The target is an anti-sigma factor antagonist from Desulfovibrionaceae.

Target sequence: MEKLTLTHVGNALMLRYVGEITLEITGDLKRRLDAELDGNSVGTVVIDLSDVTFMDSSGIGFLVSVNTRMRSAGRSFYLYRLSKPVEKTLGLVQLLQFFQILADETALAAVCA

Starting binder sequence: SNAKERFLSSIKEAFEKKYSGEEAERLFEKLKELVDKEEYSEKEYEFLEMPIKVIVERQKNPEPVAEILSQIFQ

The predicted pose of the binder on its target:
Amino acid sequence: MEKLTLTHVGNALMLRYVGEITLEITGDLKRRLDAELDGNSVGTVVIDLSDVTFMDSSGIGFLVSVNTRMRSAGRSFYLYRLSKPVEKTLGLVQLLQFFQILADETALAAVCA
Amino acid sequence: SNAKERFLSSIKEAFEKKYSGEEAERLFEKLKELVDKEEYSEKEYEFLEMPIKVIVERQKNPEPVAEILSQIFQ
């Protein structure tokens, strides 16, 4: 079952996506995320990528865009649990070190408080 | 803006080091078109310079770079 989930936890917005992140999906992800950010006070965005089965250039652009929007506004952005396909894609373009990546629930809880 | 000009100059140089003159020119014209559609802040240009240069250095072909830029600046 393909699923986009947006959940507020404290001042954090958690986005979870299951499936393939491609051009057709990134537009919807951006619209949904923008609506939440415009309508709410959000200090941190976390994107859970543990069940993303494929990600292409559009996905890379989307992640860089959200990171830039948050960080340039003095807010925080994190990736949480990369699936192997996502880790490989980001590794090939050497962007793994560019993102702040949360490896476990303890790290996640610390940024969502 | 000085940040915009530094950004464009830095990315143009990266394109020219990586791709043929025609490919680099086409990518740069695309980049200018994208950044001219909206106002981006000095900090946005500062945050974007490094990841875009890294992407260019790792992408053998210019088409994925154009796609990534379109997503970043949409």

All structures and binding effects described here were predicted by computation, and none is an experimental finding.

## Trial 1: Leu48

The binder substitution Leu48→Arg ranked far lower than the starting sequence. Leu48, in helix 3, had rested against the target's Thr68, whereas the variant could not be placed reliably. A long, charged side chain was probably hard to accommodate there.

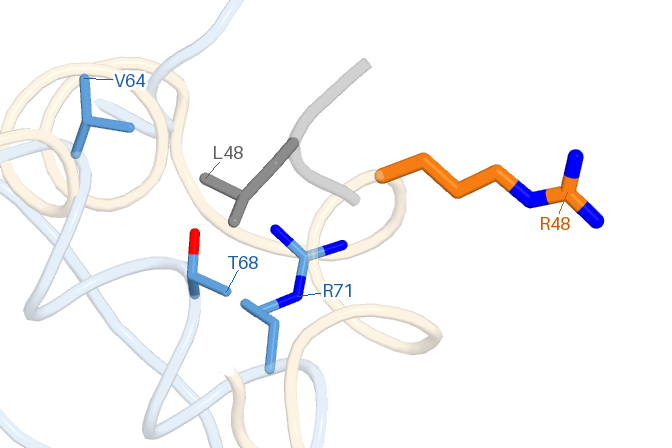
Leu48→Arg overlaid on the parent pose, with the old side chain gray, the new one orange and target residues Val64, Thr68 and Arg71 blue. Here and below, any dashes link polar atoms that lie close in one sampled model; a bond that most other predictions lack is treated as absent in the text.

## Trial 2: Glu44 and Ile68

With Glu44→Gln and Ile68→His, predicted binding was much weaker. Glu44 had touched the target's Thr68, and Ile68, in helix 4, its Ser57 and Ile60. No dependable complex emerged. A polar ring may have been a poor neighbor for Ile60, but neither substitution was tested alone.

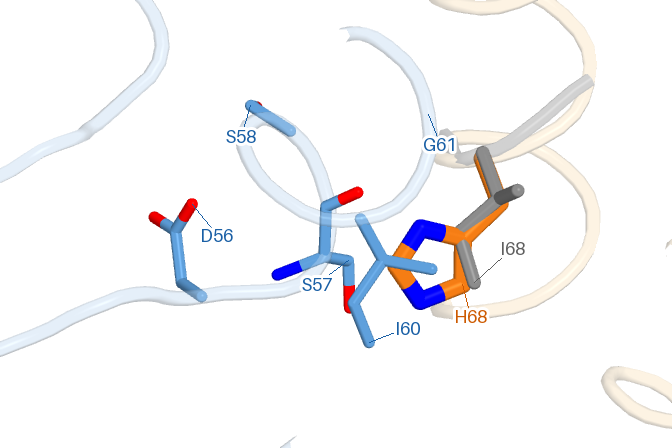
Ile68→His overlaid on the parent pose, near target Ser57 and Ile60.

## Trial 3: Leu48

Leu48→Ile underperformed in silico. Isoleucine still met the target's Thr68, so the contacts offered no explanation. Since it is as hydrophobic as leucine but branches closer to the backbone, shape may have mattered here as well as polarity.

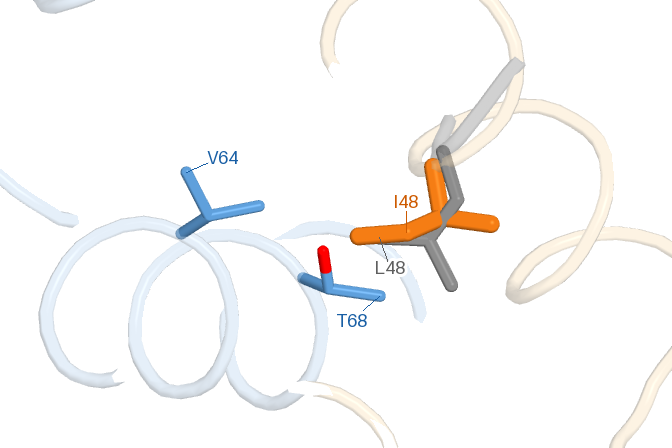
Leu48→Ile beside target Val64 and Thr68.

## Trial 4: Phe47

Phe47→Ser scored far below the parent sequence. The ring had lain against the target's Arg71 and Ser72, and without it the binding mode became uncertain. Serine was presumably too small to cover that surface.

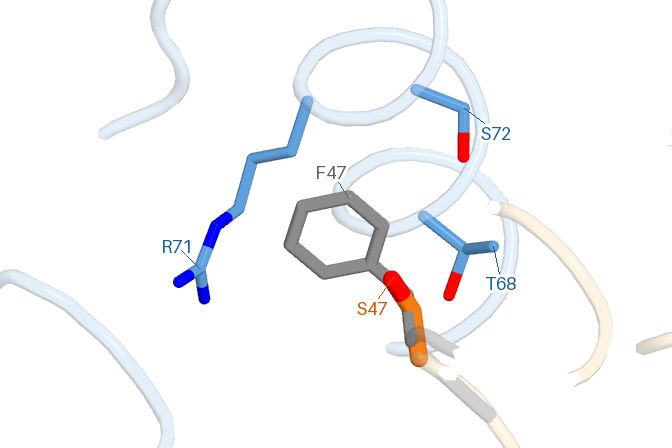
Phe47→Ser near target Thr68, Arg71 and Ser72.

## Trial 5: Glu44

Predicted affinity increased with Glu44→His, and this variant became the parent sequence. Histidine kept the contact with the target's Thr68 and added a hydrogen bond to its Ser72. A ring able both to cover surface and to pair with a hydroxyl group plausibly suited this polar stretch of helix.

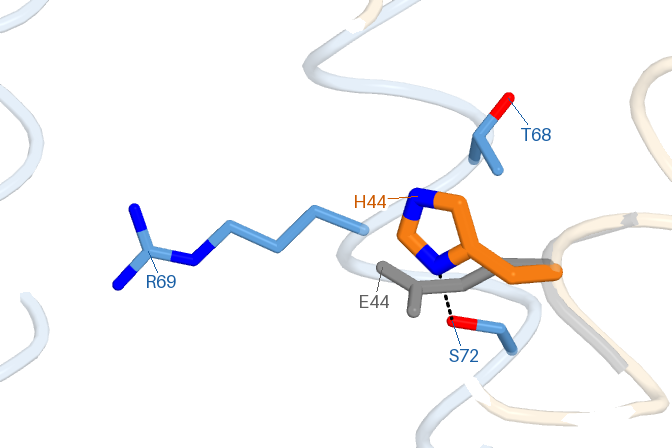
Glu44→His with target Thr68, Arg69 and Ser72.

## Trial 6: Arg58 and Gln59

Arg58→Leu together with Gln59→Phe ranked much lower. Leucine retained arginine's contacts with the target's Val93 and Gln94 but could not make its hydrogen bond to the Leu92 backbone. Phe59 leaned on target Val93, which the loop glutamine had only grazed. Elsewhere, binder Pro51 gained target Val64, while Val54 lost target Gln94 and Ile68 lost target Ile60. The added hydrophobic surface apparently did not make up for these losses.

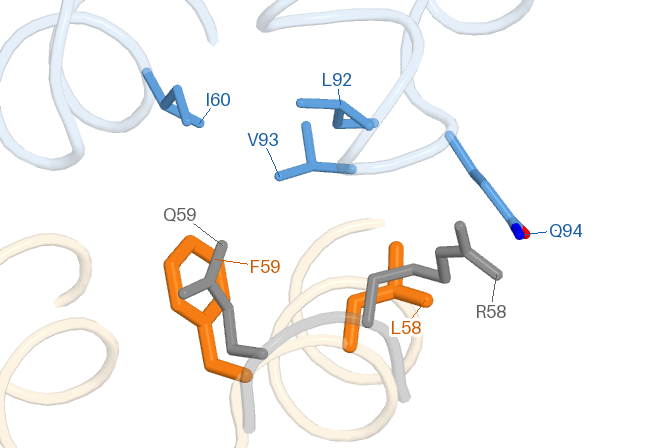
Arg58→Leu and Gln59→Phe near target Leu92, Val93 and Gln94.

## Trial 7: Val54 and Pro64

The pair Val54→Arg and Pro64→Leu outperformed the parent sequence in silico and was carried forward. Valine had simply touched the target's Gln94; arginine also reached Leu95 and hydrogen-bonded to the Gln94 backbone. Leu64 settled against target Ser57, which proline had scarcely reached. Binder Met50 and Pro51 gained contacts with target Phe98 and Val64, respectively, although Glu67 lost its hydrogen bond to target Ser58. Arginine's long stem and donor tip seemed well matched to the target loop, but its contribution was not isolated.

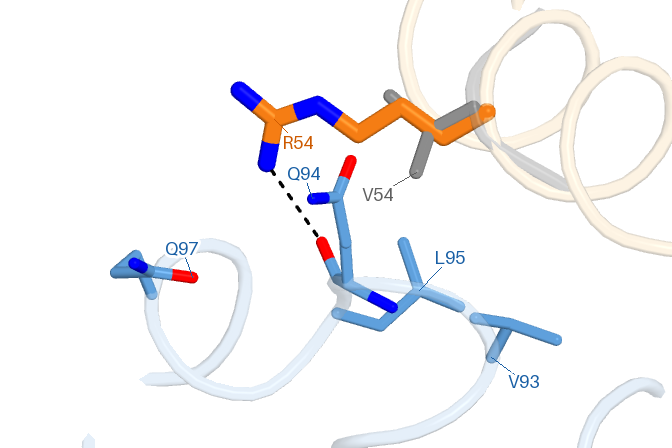
Val54→Arg alongside target Gln94 and Leu95.

## Trial 8: Pro51 and Arg54

Predicted affinity fell sharply with Pro51→Phe and Arg54→His, and the model found no convincing arrangement. Pro51 had nestled against the target's Val64 and Phe98, where a large ring may have caused crowding. Histidine may also have been too short to reproduce Arg54's bond to the target's Gln94 backbone.

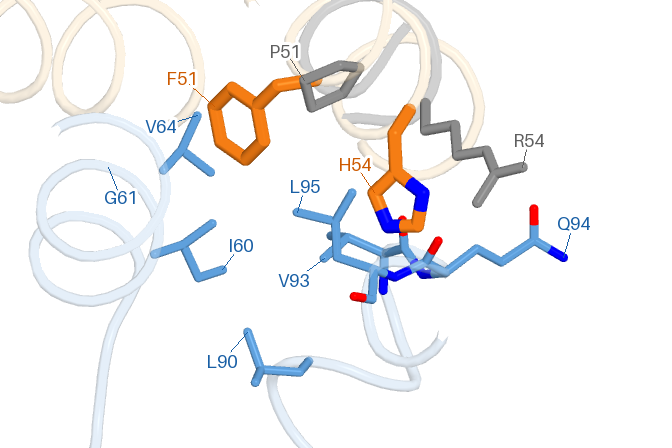
Pro51→Phe and Arg54→His overlaid on the parent pose, near target Val64, Gln94 and Leu95.

## Trial 9: Gln71

Gln71→His made predicted binding far weaker. Both side chains lay against the target's Ser58 and Gly61, but histidine traded a hydrogen bond to its Thr26 for contact with Leu23. The flexible amide probably reached the threonine in a way that the rigid ring could not.

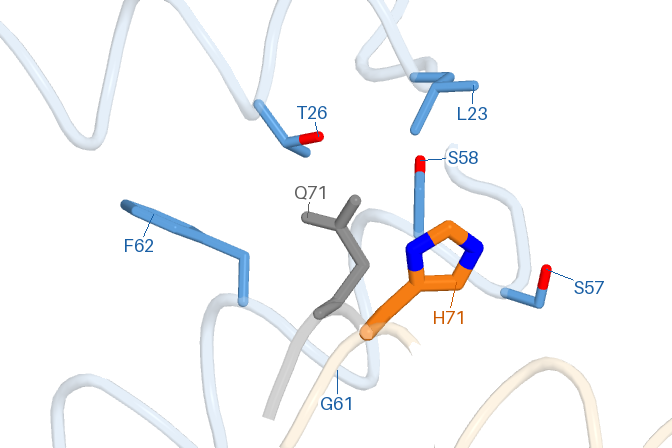
Gln71→His among target Leu23, Thr26, Ser58 and Gly61.

## Trial 10: Lys43 and Glu67

A variant carrying Lys43→Asn and Glu67→Arg scored below the parent sequence. Asn43 kept lysine's contact with the target's Ser72 and added a hydrogen bond to its backbone. Glu67 had bonded to target Ser57 while sitting near the like-charged Asp56. Reversing that charge might have relieved repulsion, but Arg67 found no lasting partner. Which substitution caused the decline was unresolved.

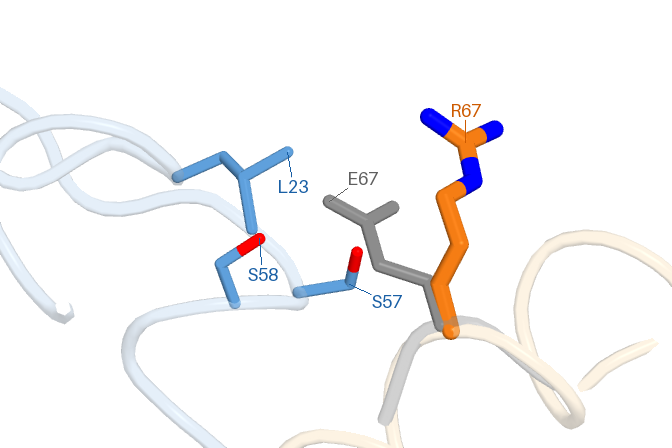
Glu67→Arg near target Ser57 and Ser58.

## Trial 11: Glu67

Glu67→Asp left predicted affinity essentially unchanged, and the parent sequence was kept. The shorter acid lost both the hydrogen bond to the target's Ser57 and the unfavorable proximity to its Asp56. These effects may have canceled, or both may have been minor. Loss of that bond alone was therefore unlikely to explain the previous trial.

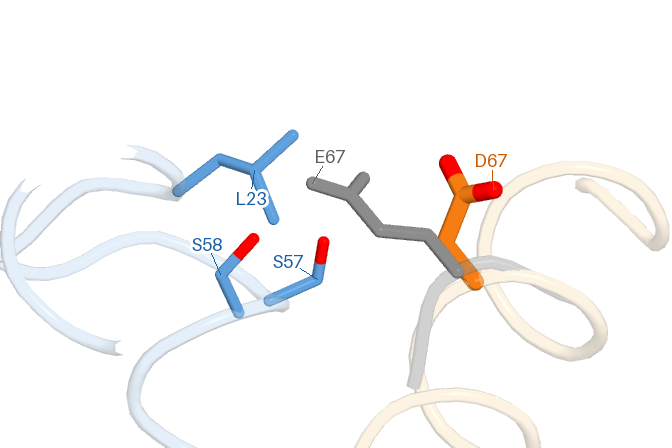
Glu67→Asp near target Ser57 and Ser58.

## Trial 12: Arg58

Arg58→Ile underperformed by a wide margin in silico. Isoleucine held on to the target's Val93 but no longer reached Gln94. The interface also shifted: binder Met50 and Pro51 picked up target Leu95, Ile55 moved from it to target Ile60, and Arg54 and Glu67 lost their hydrogen bonds to target Gln94 and Ser57, respectively. Taken with the leucine variant, this suggested that the site preferred a long, polar-tipped side chain.

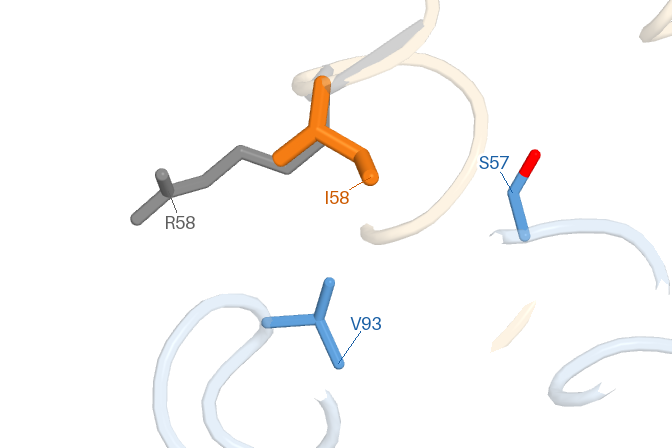
Arg58→Ile near target Ser57 and Val93, with the old binder overlaid on the new pose.

## Trial 13: Phe47 and Pro51

Combining Phe47→Leu with Pro51→Val greatly decreased predicted affinity. Leu47 still touched the target's Arg71 and Ser72, and Val51 added target Leu95 to proline's contacts. Binder His44 gained contact with target Ser72, but in helix 4, Gln71 and the Ile72 backbone lost hydrogen bonds to target Thr26 and Ser65, respectively. Removing the flat ring or the compact proline may have altered how both helices sat.

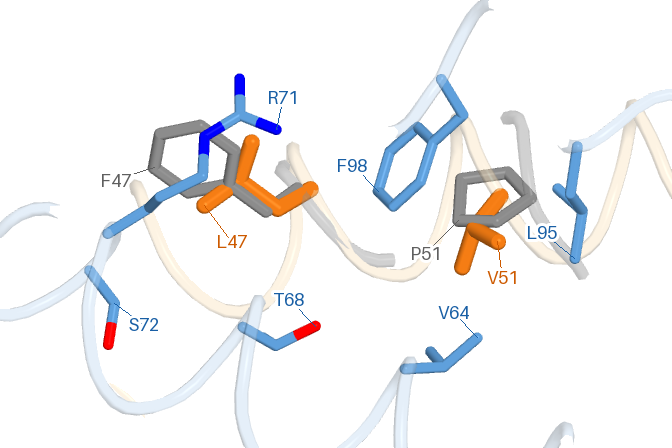
Phe47→Leu and Pro51→Val with target Val64, Arg71, Ser72, Leu95 and Phe98.

## Trial 14: Phe47 and Met50

Phe47→Tyr with Met50→Val ranked higher and became the parent sequence. Tyrosine preserved the aromatic contact with the target's Arg71 and Ser72, while valine gave up methionine's contact with its Phe98. Farther along helix 3, Glu57 and the Arg54 backbone formed hydrogen bonds to target Gln94, and Arg58 came against target Leu92. The gain may have come from this closer fit, though it could not be assigned to either substitution.

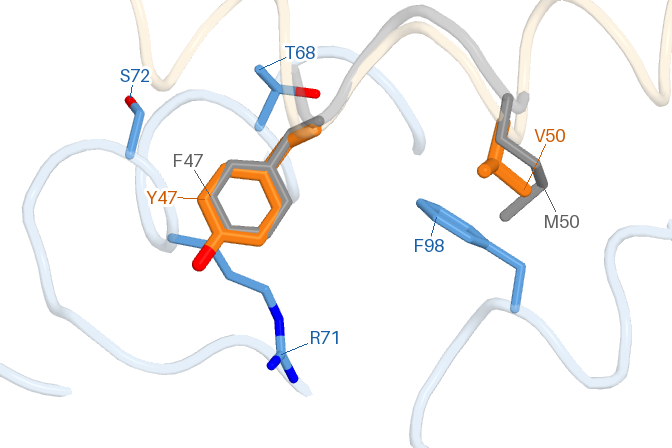
Phe47→Tyr and Met50→Val with target Arg71, Ser72 and Phe98.

## Trial 15: Lys43 and Ile55

Predicted binding weakened greatly with Lys43→Gln and Ile55→Gln, and the binder's placement became unreliable. Lys43 had touched the target's Ser72, and Ile55 its Val93 and Leu95. Putting an amide against those hydrophobic residues was a likely cost, although the lysine substitution could have contributed.

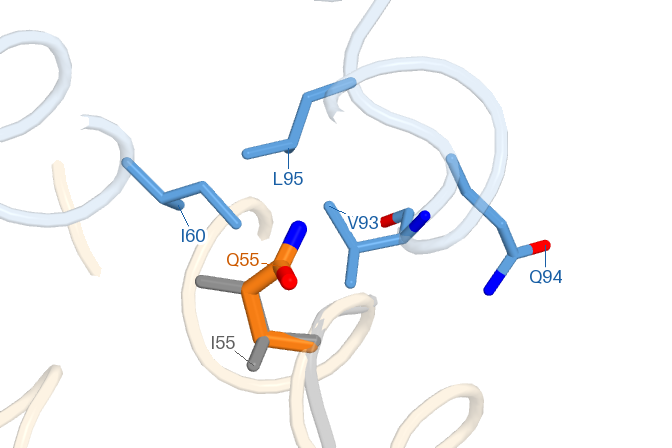
Ile55→Gln overlaid on the parent pose, near target Val93 and Leu95.

## Trial 16: Ser41 and Leu64

Ser41→Thr plus Leu64→Thr scored about level with the parent sequence and was not retained. Loop position 41 stayed marginal to the target's Ser72, and Thr64 largely withdrew from its Ser57. Binder Glu57 and Glu67 lost hydrogen bonds to target Gln94 and Ser58, respectively, and Glu67 moved away from target Asp56. Neither those bonds nor Leu64 appeared essential.

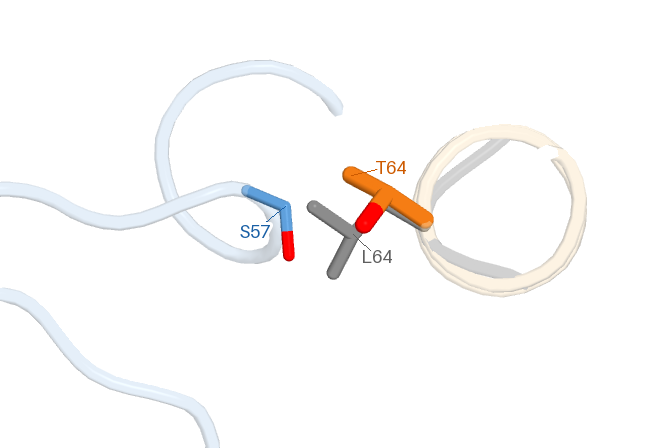
Leu64→Thr beside target Ser57.

## Trial 17: Ser41 and Gln74

With Ser41→Gln and Gln74→Asp, the ranking hardly moved, and the parent sequence stood. Gln41, like serine, only brushed the target's Ser72. Asp74 hydrogen-bonded through its backbone to target Lys30, which glutamine had just skimmed. A bond at the chain's presumably mobile end seemed to count for little.

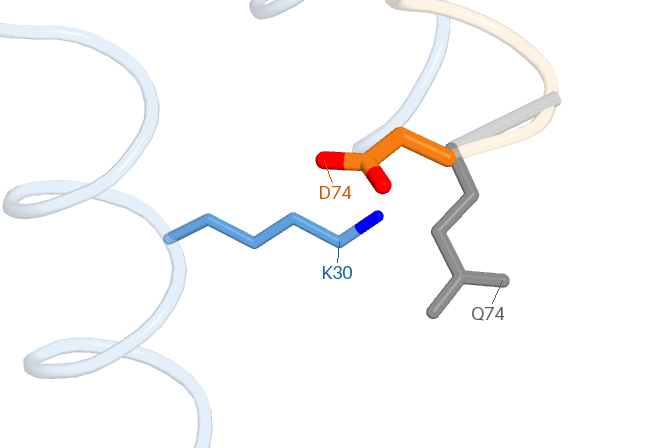
Gln74→Asp beside target Lys30.

## What the predictions favored

The best design came from trial 14 and ranked far above the start, with a confidently predicted interface. It carried Glu44→His, Phe47→Tyr, Met50→Val, Val54→Arg and Pro64→Leu.

Final binder sequence: SNAKERFLSSIKEAFEKKYSGEEAERLFEKLKELVDKEEYSEKHYEYLEVPIKRIVERQKNPELVAEILSQIFQ

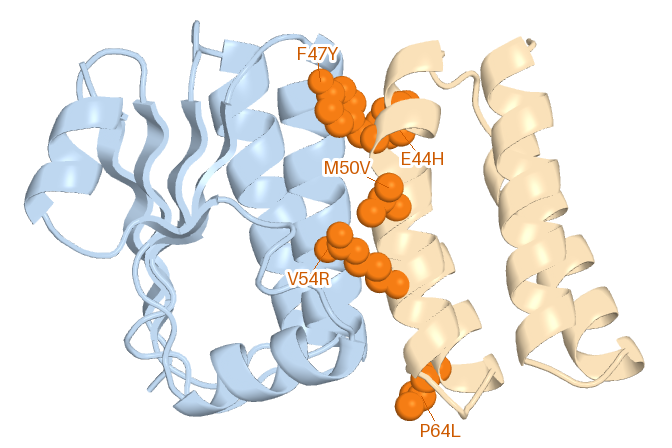
The final complex, with the target pale blue, the binder pale orange and side chains that differ from the start shown as orange spheres.

Along the target's Thr68, Arg71 and Ser72, the predictions favored a binder with histidine at 44, an aromatic ring at 47 and leucine at 48. Compact Pro51 against target Val64 and Phe98, and hydrophobic Ile55 against Val93 and Leu95, appeared worth keeping, though both were changed only in pairs. The target's Leu92–Leu95 segment suited the long, hydrogen-bonding side chains of Arg54 and Arg58. In helix 4, Gln71 supplied an amide for target Thr26, while Ile68 and the untested Ile72 covered target Ile60, Gly61 and Val64.

Binder positions 41, 64 and 74 tolerated the changes tried, and 67 accepted either acid. The predictions argued against arginine or isoleucine at 48, serine at 47, aliphatic residues at 58 and histidine at 71. Less directly, they discouraged larger residues at 51, histidine at 54 and polar residues at 55 or 68.